Editing a nanobody against Adeg_1019

The target was the UPF0235 protein Adeg_1019 from Ammonifex, possibly just one domain of it: MSNAVWQEALREGAGGKTFIHLRVTPRSSTLALEAGEGFLRVRLTAPPVEGKANELLLEFLSRVLDIPARRLQLVKGLKGREKVVLVDMPLPLVAEKIEKALS

The starting nanobody, numbered sequentially rather than by an antibody scheme: QVQLQESGGGLVQAGGSLRLSCAASRSISSFVMTNWYRQPPGMQRELVATIIGSGSTYYADSVKGRFTISRDRARNTVYLQMNSLKPEDTGVYYCNALDLNRSRLRTEDYWGQGTQVTVSS

Predicted starting complex, target first:
């Protein structure tokens, strides 16, 4: 039985920041944020240049969270699909912005 | 809905310049990325240039140093400045934008109808 709550992807960081645990699914048609089992899934289109997928990820998330991209940092998963992003935003606010838009 | 309209194409001699415009029907501030593609005669559509929301730009190797993508947020327009044009640059140029829909947490994909660029020797 799985009752995983996507909120478990959010972990409190130092200084009122938030860790977001992500799984990335590469795709060519759309960028999207979706709820997963204990994680959040980000769908990415192909990056315009190899090695720039992480920049596209942070740009997309910055627009989802409505903060400048410089307030986000990839702290784990430089390569591979499982990533952790540190956000300069308190966990309750991150959760609120994501919860309102997930269906 | 976003409507994209390309303009600025035409016939130009090799070595010449053209500036393409992609006018959006509303604010481009929510675009995650805007792309220029081209389709040469008898070939598949290929990516030429990209500008992402932060302002970073990327170019296909075949156009680096000759083409510049830019934007004017006040006019809701993305540009492609094409210098030192070659016959190989001939094709239909398409504007493409990925626009964030916050209520669905996903981008929506929009395309213009294209503008013809013909570079003669």

All structures and binding outcomes here were computed, and none was measured.

Round 1. The starting design served as the first template and received p.Ile52Lys in CDR2, where the isoleucine lay against the target's helical Glu55. Predicted affinity fell sharply, and no reliable bound pose emerged. A lysine near a glutamate might look attractive, but this position probably needs a nonpolar side chain to cover the helix surface.

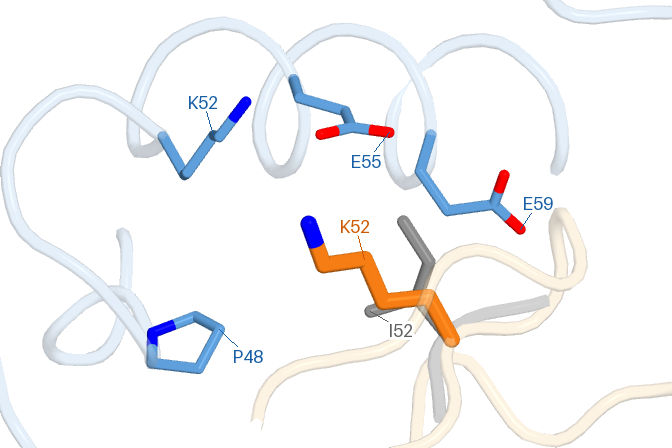
The p.Ile52Lys variant overlaid on the template's pose near target Glu55 and Glu59, with the old side chain gray, the new one orange and target residues blue. Only one of the repeated predictions is pictured each time, with dashes for its possible hydrogen bonds; the text counts only contacts that most of the models share.

Round 2. In p.Met33Glu + p.Arg106Tyr, the edits replaced a CDR1 methionine touching target Leu56 and a CDR3 arginine that rested on target Ala32 and formed a salt bridge with Glu34. Together they yielded a much looser predicted binder, with no dependable pose. Putting a charge beside a leucine and removing a salt bridge could each be costly, and their effects could not be separated.

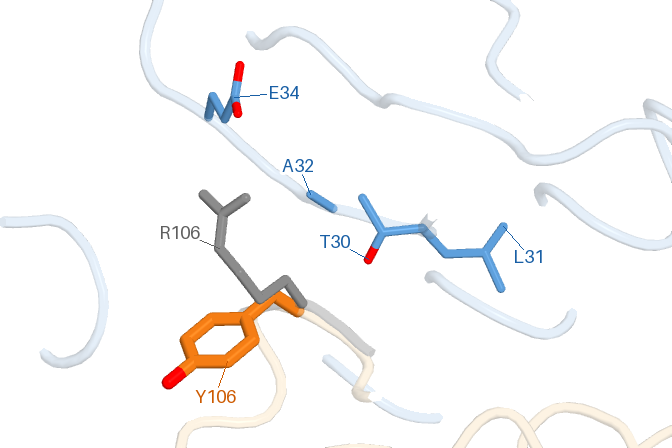
The p.Arg106Tyr edit overlaid on the template's pose, near target Ala32 and Glu34.

Round 3. The pair p.Ile52Leu + p.Tyr58Phe changed CDR2, where Ile52 touched target Glu55, and Tyr58 lay against target Pro48, Val49 and Lys52 while hydrogen bonding to Glu55. The variant was predicted to associate more readily and became the template. Leu52 reached Glu59 as well as Glu55, while Phe58 kept the ring contacts and leaned on Glu55 without the hydrogen bond. Binder Ser54 gained a hydrogen bond to Glu59, and binder Ser29 lost its backbone bond to target Arg63. CDR2 may have settled more snugly on the helix, though this round alone could not credit either edit.

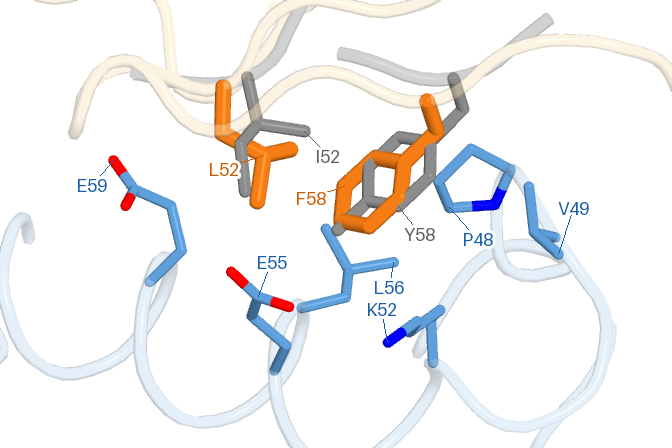
The p.Ile52Leu + p.Tyr58Phe edits with target Pro48, Val49, Lys52, Glu55 and Glu59.

Round 4. The edit p.Arg106Gln swapped out the arginine that sat on target Ala32 and paired with Glu34. Predicted affinity decreased relative to the template. The glutamine still touched Ala32 and now hydrogen bonded to target Thr30, but the salt bridge was gone, and binder Arg102 no longer lay against target Asp66. A neutral hydrogen bond apparently could not replace the charge pair.

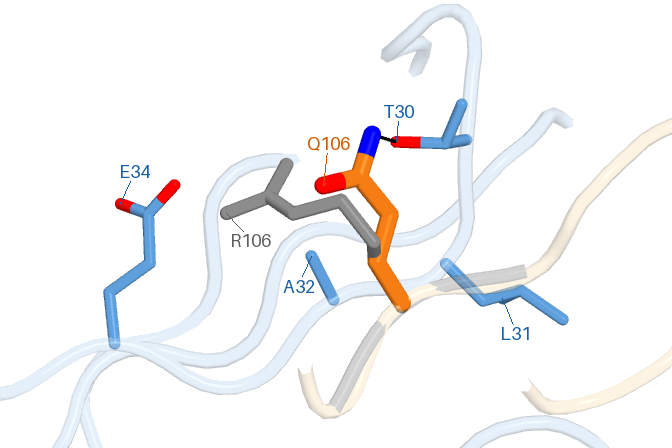
The p.Arg106Gln edit with target Thr30, Ala32 and Glu34.

Round 5. Next came p.Gly53Arg + p.Leu105His. In CDR2, Gly53 hydrogen bonded through its backbone to target Glu59. In CDR3, Leu105 paired backbone to backbone with target Leu33 and nestled among Leu33, Val64, Ala101 and Leu102. The edits gave a far looser predicted binder that could not be placed with confidence. Arginine may have crowded the helix, and polar histidine seems ill suited to a greasy pocket, but either could have been responsible.

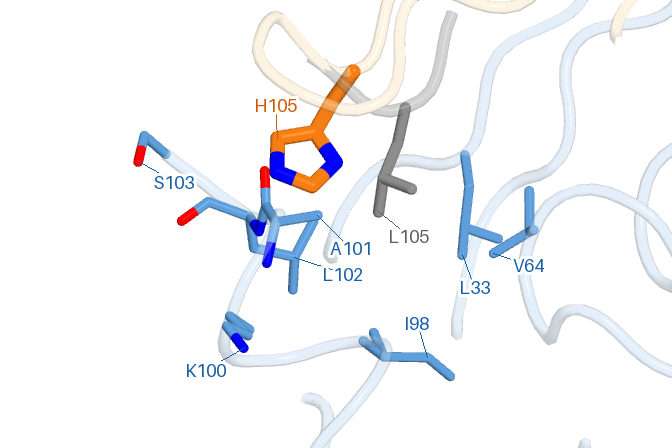
The p.Leu105His edit overlaid on the template's pose, among target Leu33, Val64, Ile98, Ala101 and Leu102.

Round 6. With p.Thr50Ser + p.Gly53Ile, CDR2 gave up a threonine touching target Pro48 and the glycine bonded to Glu59. This variant was predicted to associate much less readily, and its pose was uncertain. Serine lacks a methyl group that may help cover the proline, while branched isoleucine could obstruct the backbone's approach to the helix. The contribution of each remained unknown.

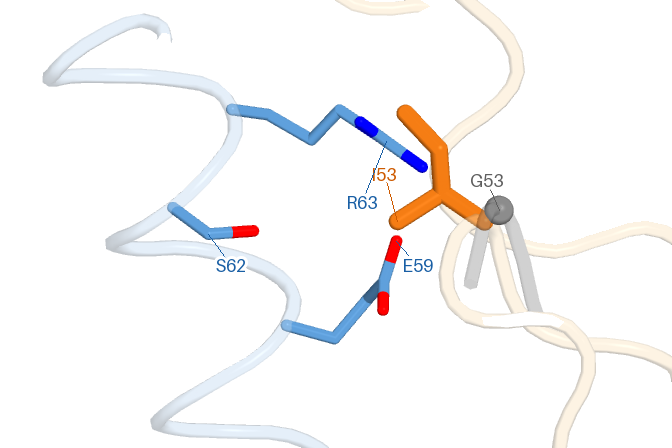
The p.Gly53Ile edit overlaid on the template's pose, beside target Glu59, Ser62 and Arg63.

Round 7. The edits p.Met33Tyr + p.Ser103Val concerned light contacts: Met33 grazed target Thr45 and Leu56, and CDR3 Ser103 brushed target Ala101. Predicted affinity dropped steeply, leaving no trustworthy pose. Such faint contacts do not explain the loss, although a rigid ring might not fit where a flexible methionine did.

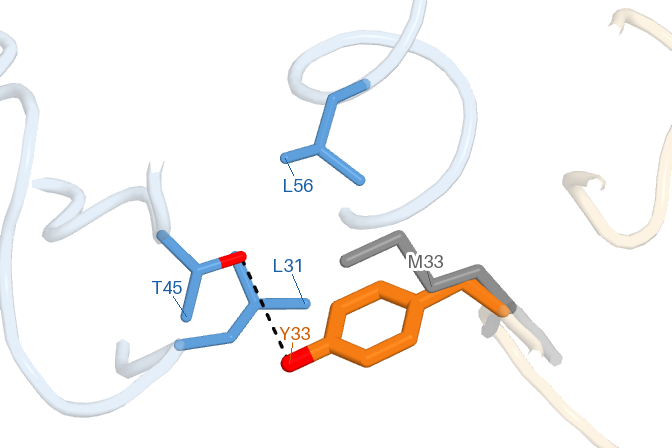
The p.Met33Tyr edit with target Leu31, Thr45 and Leu56.

Round 8. Here p.Gly53Arg was tried by itself, again at the glycine whose backbone bonded to target Glu59. It yielded a much looser predicted binder without a credible pose. The arginine was therefore enough to cause a loss like that in round 5, leaving the histidine's effect unresolved. Since both arginine and isoleucine appeared only in poorly ranked variants, position 53 probably has little room for a side chain or needs glycine's backbone freedom.

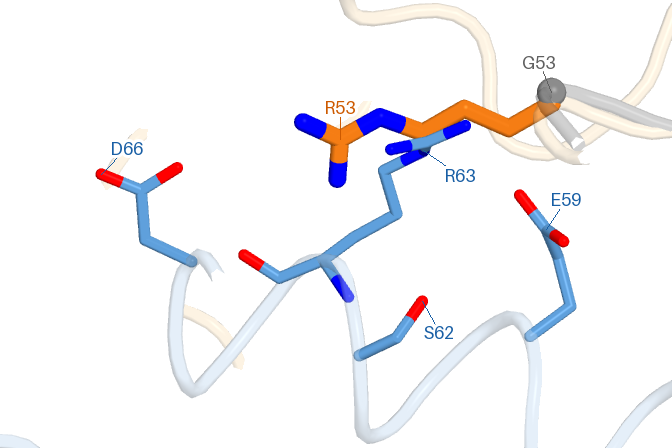
The p.Gly53Arg variant overlaid on the template's pose, near target Glu59, Ser62, Arg63 and Asp66.

Round 9. The edit p.Arg104Ile replaced a CDR3 arginine that had no consistent contact with the target. The variant was predicted to associate more readily and became the template, keeping Leu52 and Phe58. Ile104 only skimmed target Leu33 and Ala101, which hardly accounts for the gain. Removing an unpaired charge beside a nonpolar patch, or steadying the loop, may have helped.

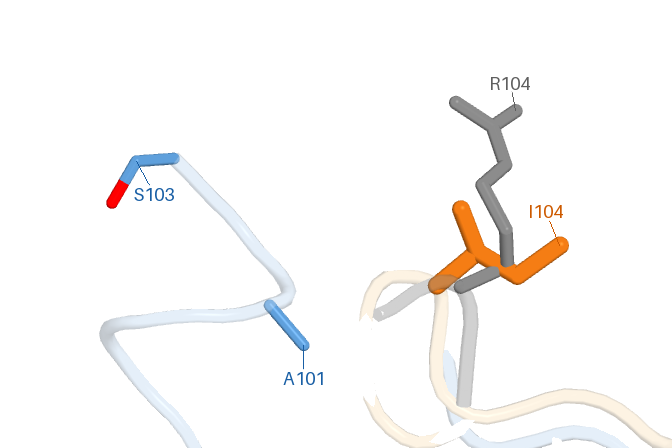
The p.Arg104Ile edit near target Ala101 and Ser103.

Round 10. In p.Val32Asn + p.Thr50Trp, the old CDR1 valine sat against target Leu31, Phe60 and Arg63, and the threonine against target Pro48. Predicted affinity was far below the template's, and no convincing pose was found. Asparagine would bring a polar amide into largely nonpolar surroundings, and tryptophan may be too large beside the proline. Neither was tested alone.

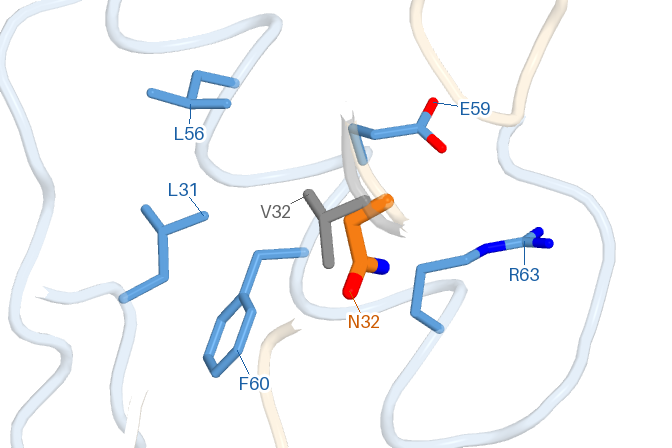
The p.Val32Asn edit overlaid on the template's pose, near target Leu31, Phe60 and Arg63.

Round 11. The edit p.Leu105Gly removed the side chain lodged among target Leu33, Val64, Ile98 and Ala101, at a residue that also paired with the Leu33 backbone. The result was a looser predicted binder. Gly105 kept that pairing and added a backbone bond to Ala101, and binder Phe58 picked up contact with Glu55. However, the leucine's packing vanished, and binder Arg102 lost its hydrogen bond to the Val64 backbone. Backbone bonds seemingly held the loop in place but could not make up for an empty pocket.

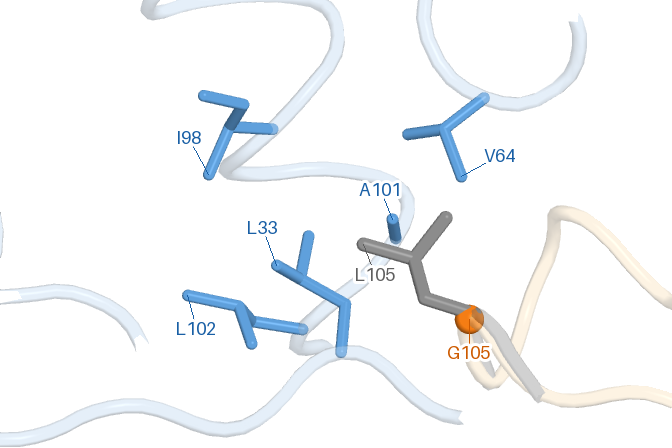
The p.Leu105Gly edit with target Leu33, Val64, Ile98 and Ala101.

Round 12. The pair p.Ser103Pro + p.Ile104Pro altered neighboring CDR3 residues that lightly touched target Ala101, with Ile104 also brushing Leu33. The variant was predicted to associate far less readily and had no reliable pose. There was little direct contact to lose, so loop shape is the likelier explanation. Consecutive prolines restrict the backbone and could have pulled Leu105 away from its pocket.

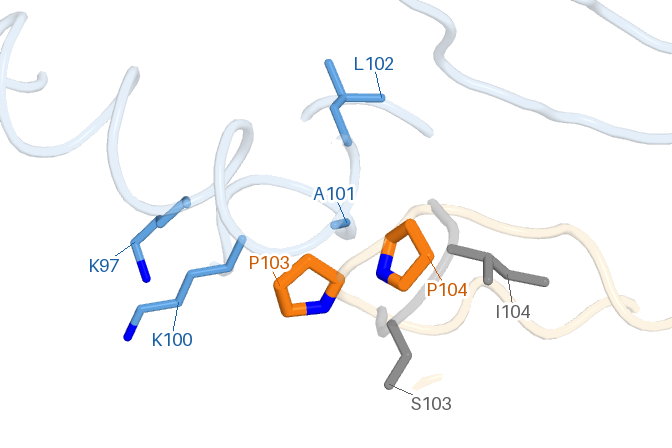
The p.Ser103Pro + p.Ile104Pro edits overlaid on the template's pose, near target Lys100, Ala101 and Leu102.

Round 13. With p.Val32Ile + p.Leu52Asp, the edits fell on the valine touching target Leu31, Phe60 and Arg63 and the leucine lying across Glu55 and Glu59. They produced a much looser predicted binder whose placement was unclear. Aspartate would probably be repelled by those glutamates, and alongside round 1 this suggests that position 52 dislikes either charge. The larger isoleucine at position 32 may also have contributed.

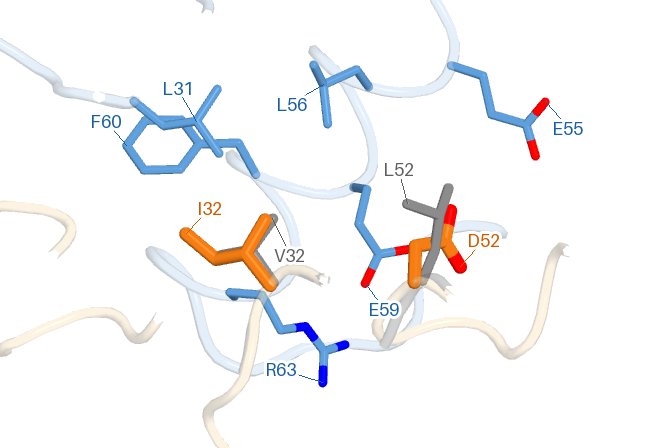
The p.Val32Ile + p.Leu52Asp edits overlaid on the template's pose, with target Leu31, Glu55, Glu59, Phe60 and Arg63.

Round 14. The edit p.Phe58Tyr restored the original residue where phenylalanine lay against target Pro48, Val49 and Lys52. Predicted association was about the same, and the template kept Phe58. Tyrosine preserved those contacts and regained the hydrogen bond to Glu55, so the ring appears to matter more than the hydroxyl. That points to Leu52 as the likelier source of the gain in round 3.

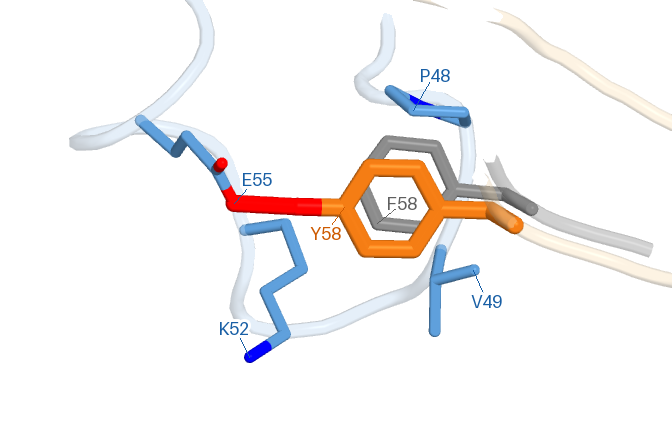
The p.Phe58Tyr edit with target Pro48, Val49, Lys52 and Glu55.

Round 15. The edit p.Leu98Lys replaced a CDR3 leucine resting on target Leu31. Predicted affinity increased, and the variant became the template. Lys98 still touched Leu31, reached target Thr45 and hydrogen bonded to the backbone of target Ser29. Its hydrocarbon stem probably stood in for leucine while its amine found a polar partner. Other contacts shifted too: binder Ser29 regained its bond to Arg63 and Met33 settled on Leu31 and Leu56, while Val32 left Leu31 and Phe60, and Leu52 left Glu55.

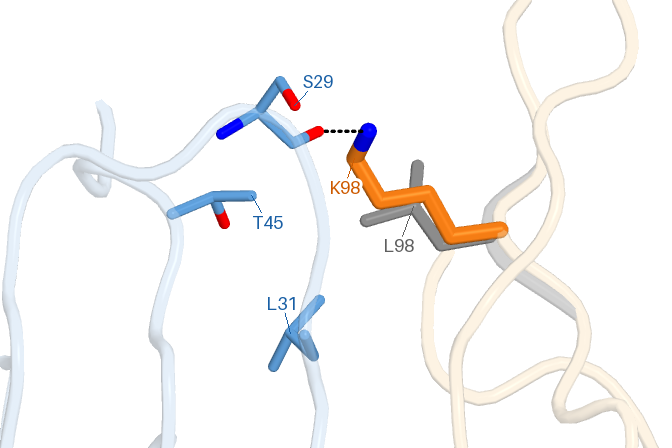
The p.Leu98Lys edit with target Ser29, Leu31 and Thr45.

Round 16. In p.Ser30Tyr + p.Arg106Leu, the CDR1 serine had only grazed target Arg63. The arginine lay on target Ala32 and paired with Glu34, though it also sat near the like charge of target Arg43. The edits yielded a far looser predicted binder with no dependable pose. Losing the salt bridge fits the decline seen with every replacement at position 106, but the bulky tyrosine may share the blame.

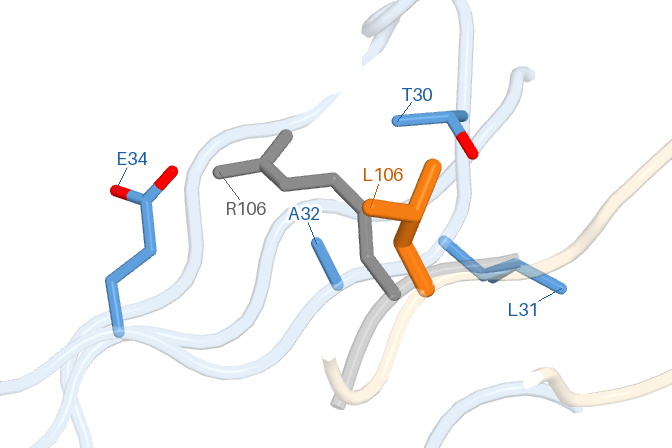
The p.Arg106Leu edit with target Thr30, Leu31, Ala32 and Glu34.

The best design overall came from round 15 and carried p.Ile52Leu + p.Tyr58Phe + p.Leu98Lys + p.Arg104Ile. Its interface was modelled with confidence, and it was predicted to bind far better than the starting nanobody.

Its sequence was: QVQLQESGGGLVQAGGSLRLSCAASRSISSFVMTNWYRQPPGMQRELVATILGSGSTFYADSVKGRFTISRDRARNTVYLQMNSLKPEDTGVYYCNAKDLNRSILRTEDYWGQGTQVTVSS

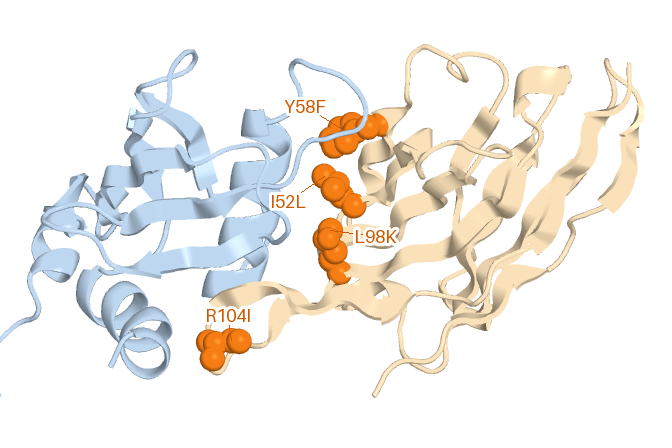
The final complex, with the target pale blue, the binder pale orange and the side chains that differ from the start shown as orange spheres.

Against this target, the predictions favor a CDR3 that runs along the strand from Leu31 to Glu34, pairing with its backbone through binder positions 105 and 107. They favor leucine at 105 to fill the pocket formed by target Leu33, Val64, Ile98 and Ala101, and arginine at 106 to meet Glu34. Lysine at 98 offers both packing and a hydrogen bond, and isoleucine is preferred over arginine at 104. Binder Leu100 and Arg102, never edited, hold the helix around target Arg63 and Val64.

Along the rest of that helix, the predictions favor a nonpolar residue such as leucine at binder position 52, glycine at 53, and the unedited Ser54 and Ser56 as hydrogen bond partners for Glu59 and Glu55. Phenylalanine or tyrosine at 58 suits the loop around target Pro48. Binder Val32, Met33 and Thr50 seem worth keeping, although they were only changed alongside other edits. The changes to avoid are charge at 52, bulk at 53, an emptied pocket at 105, loss of the positive charge at 106, and paired prolines at 103 and 104.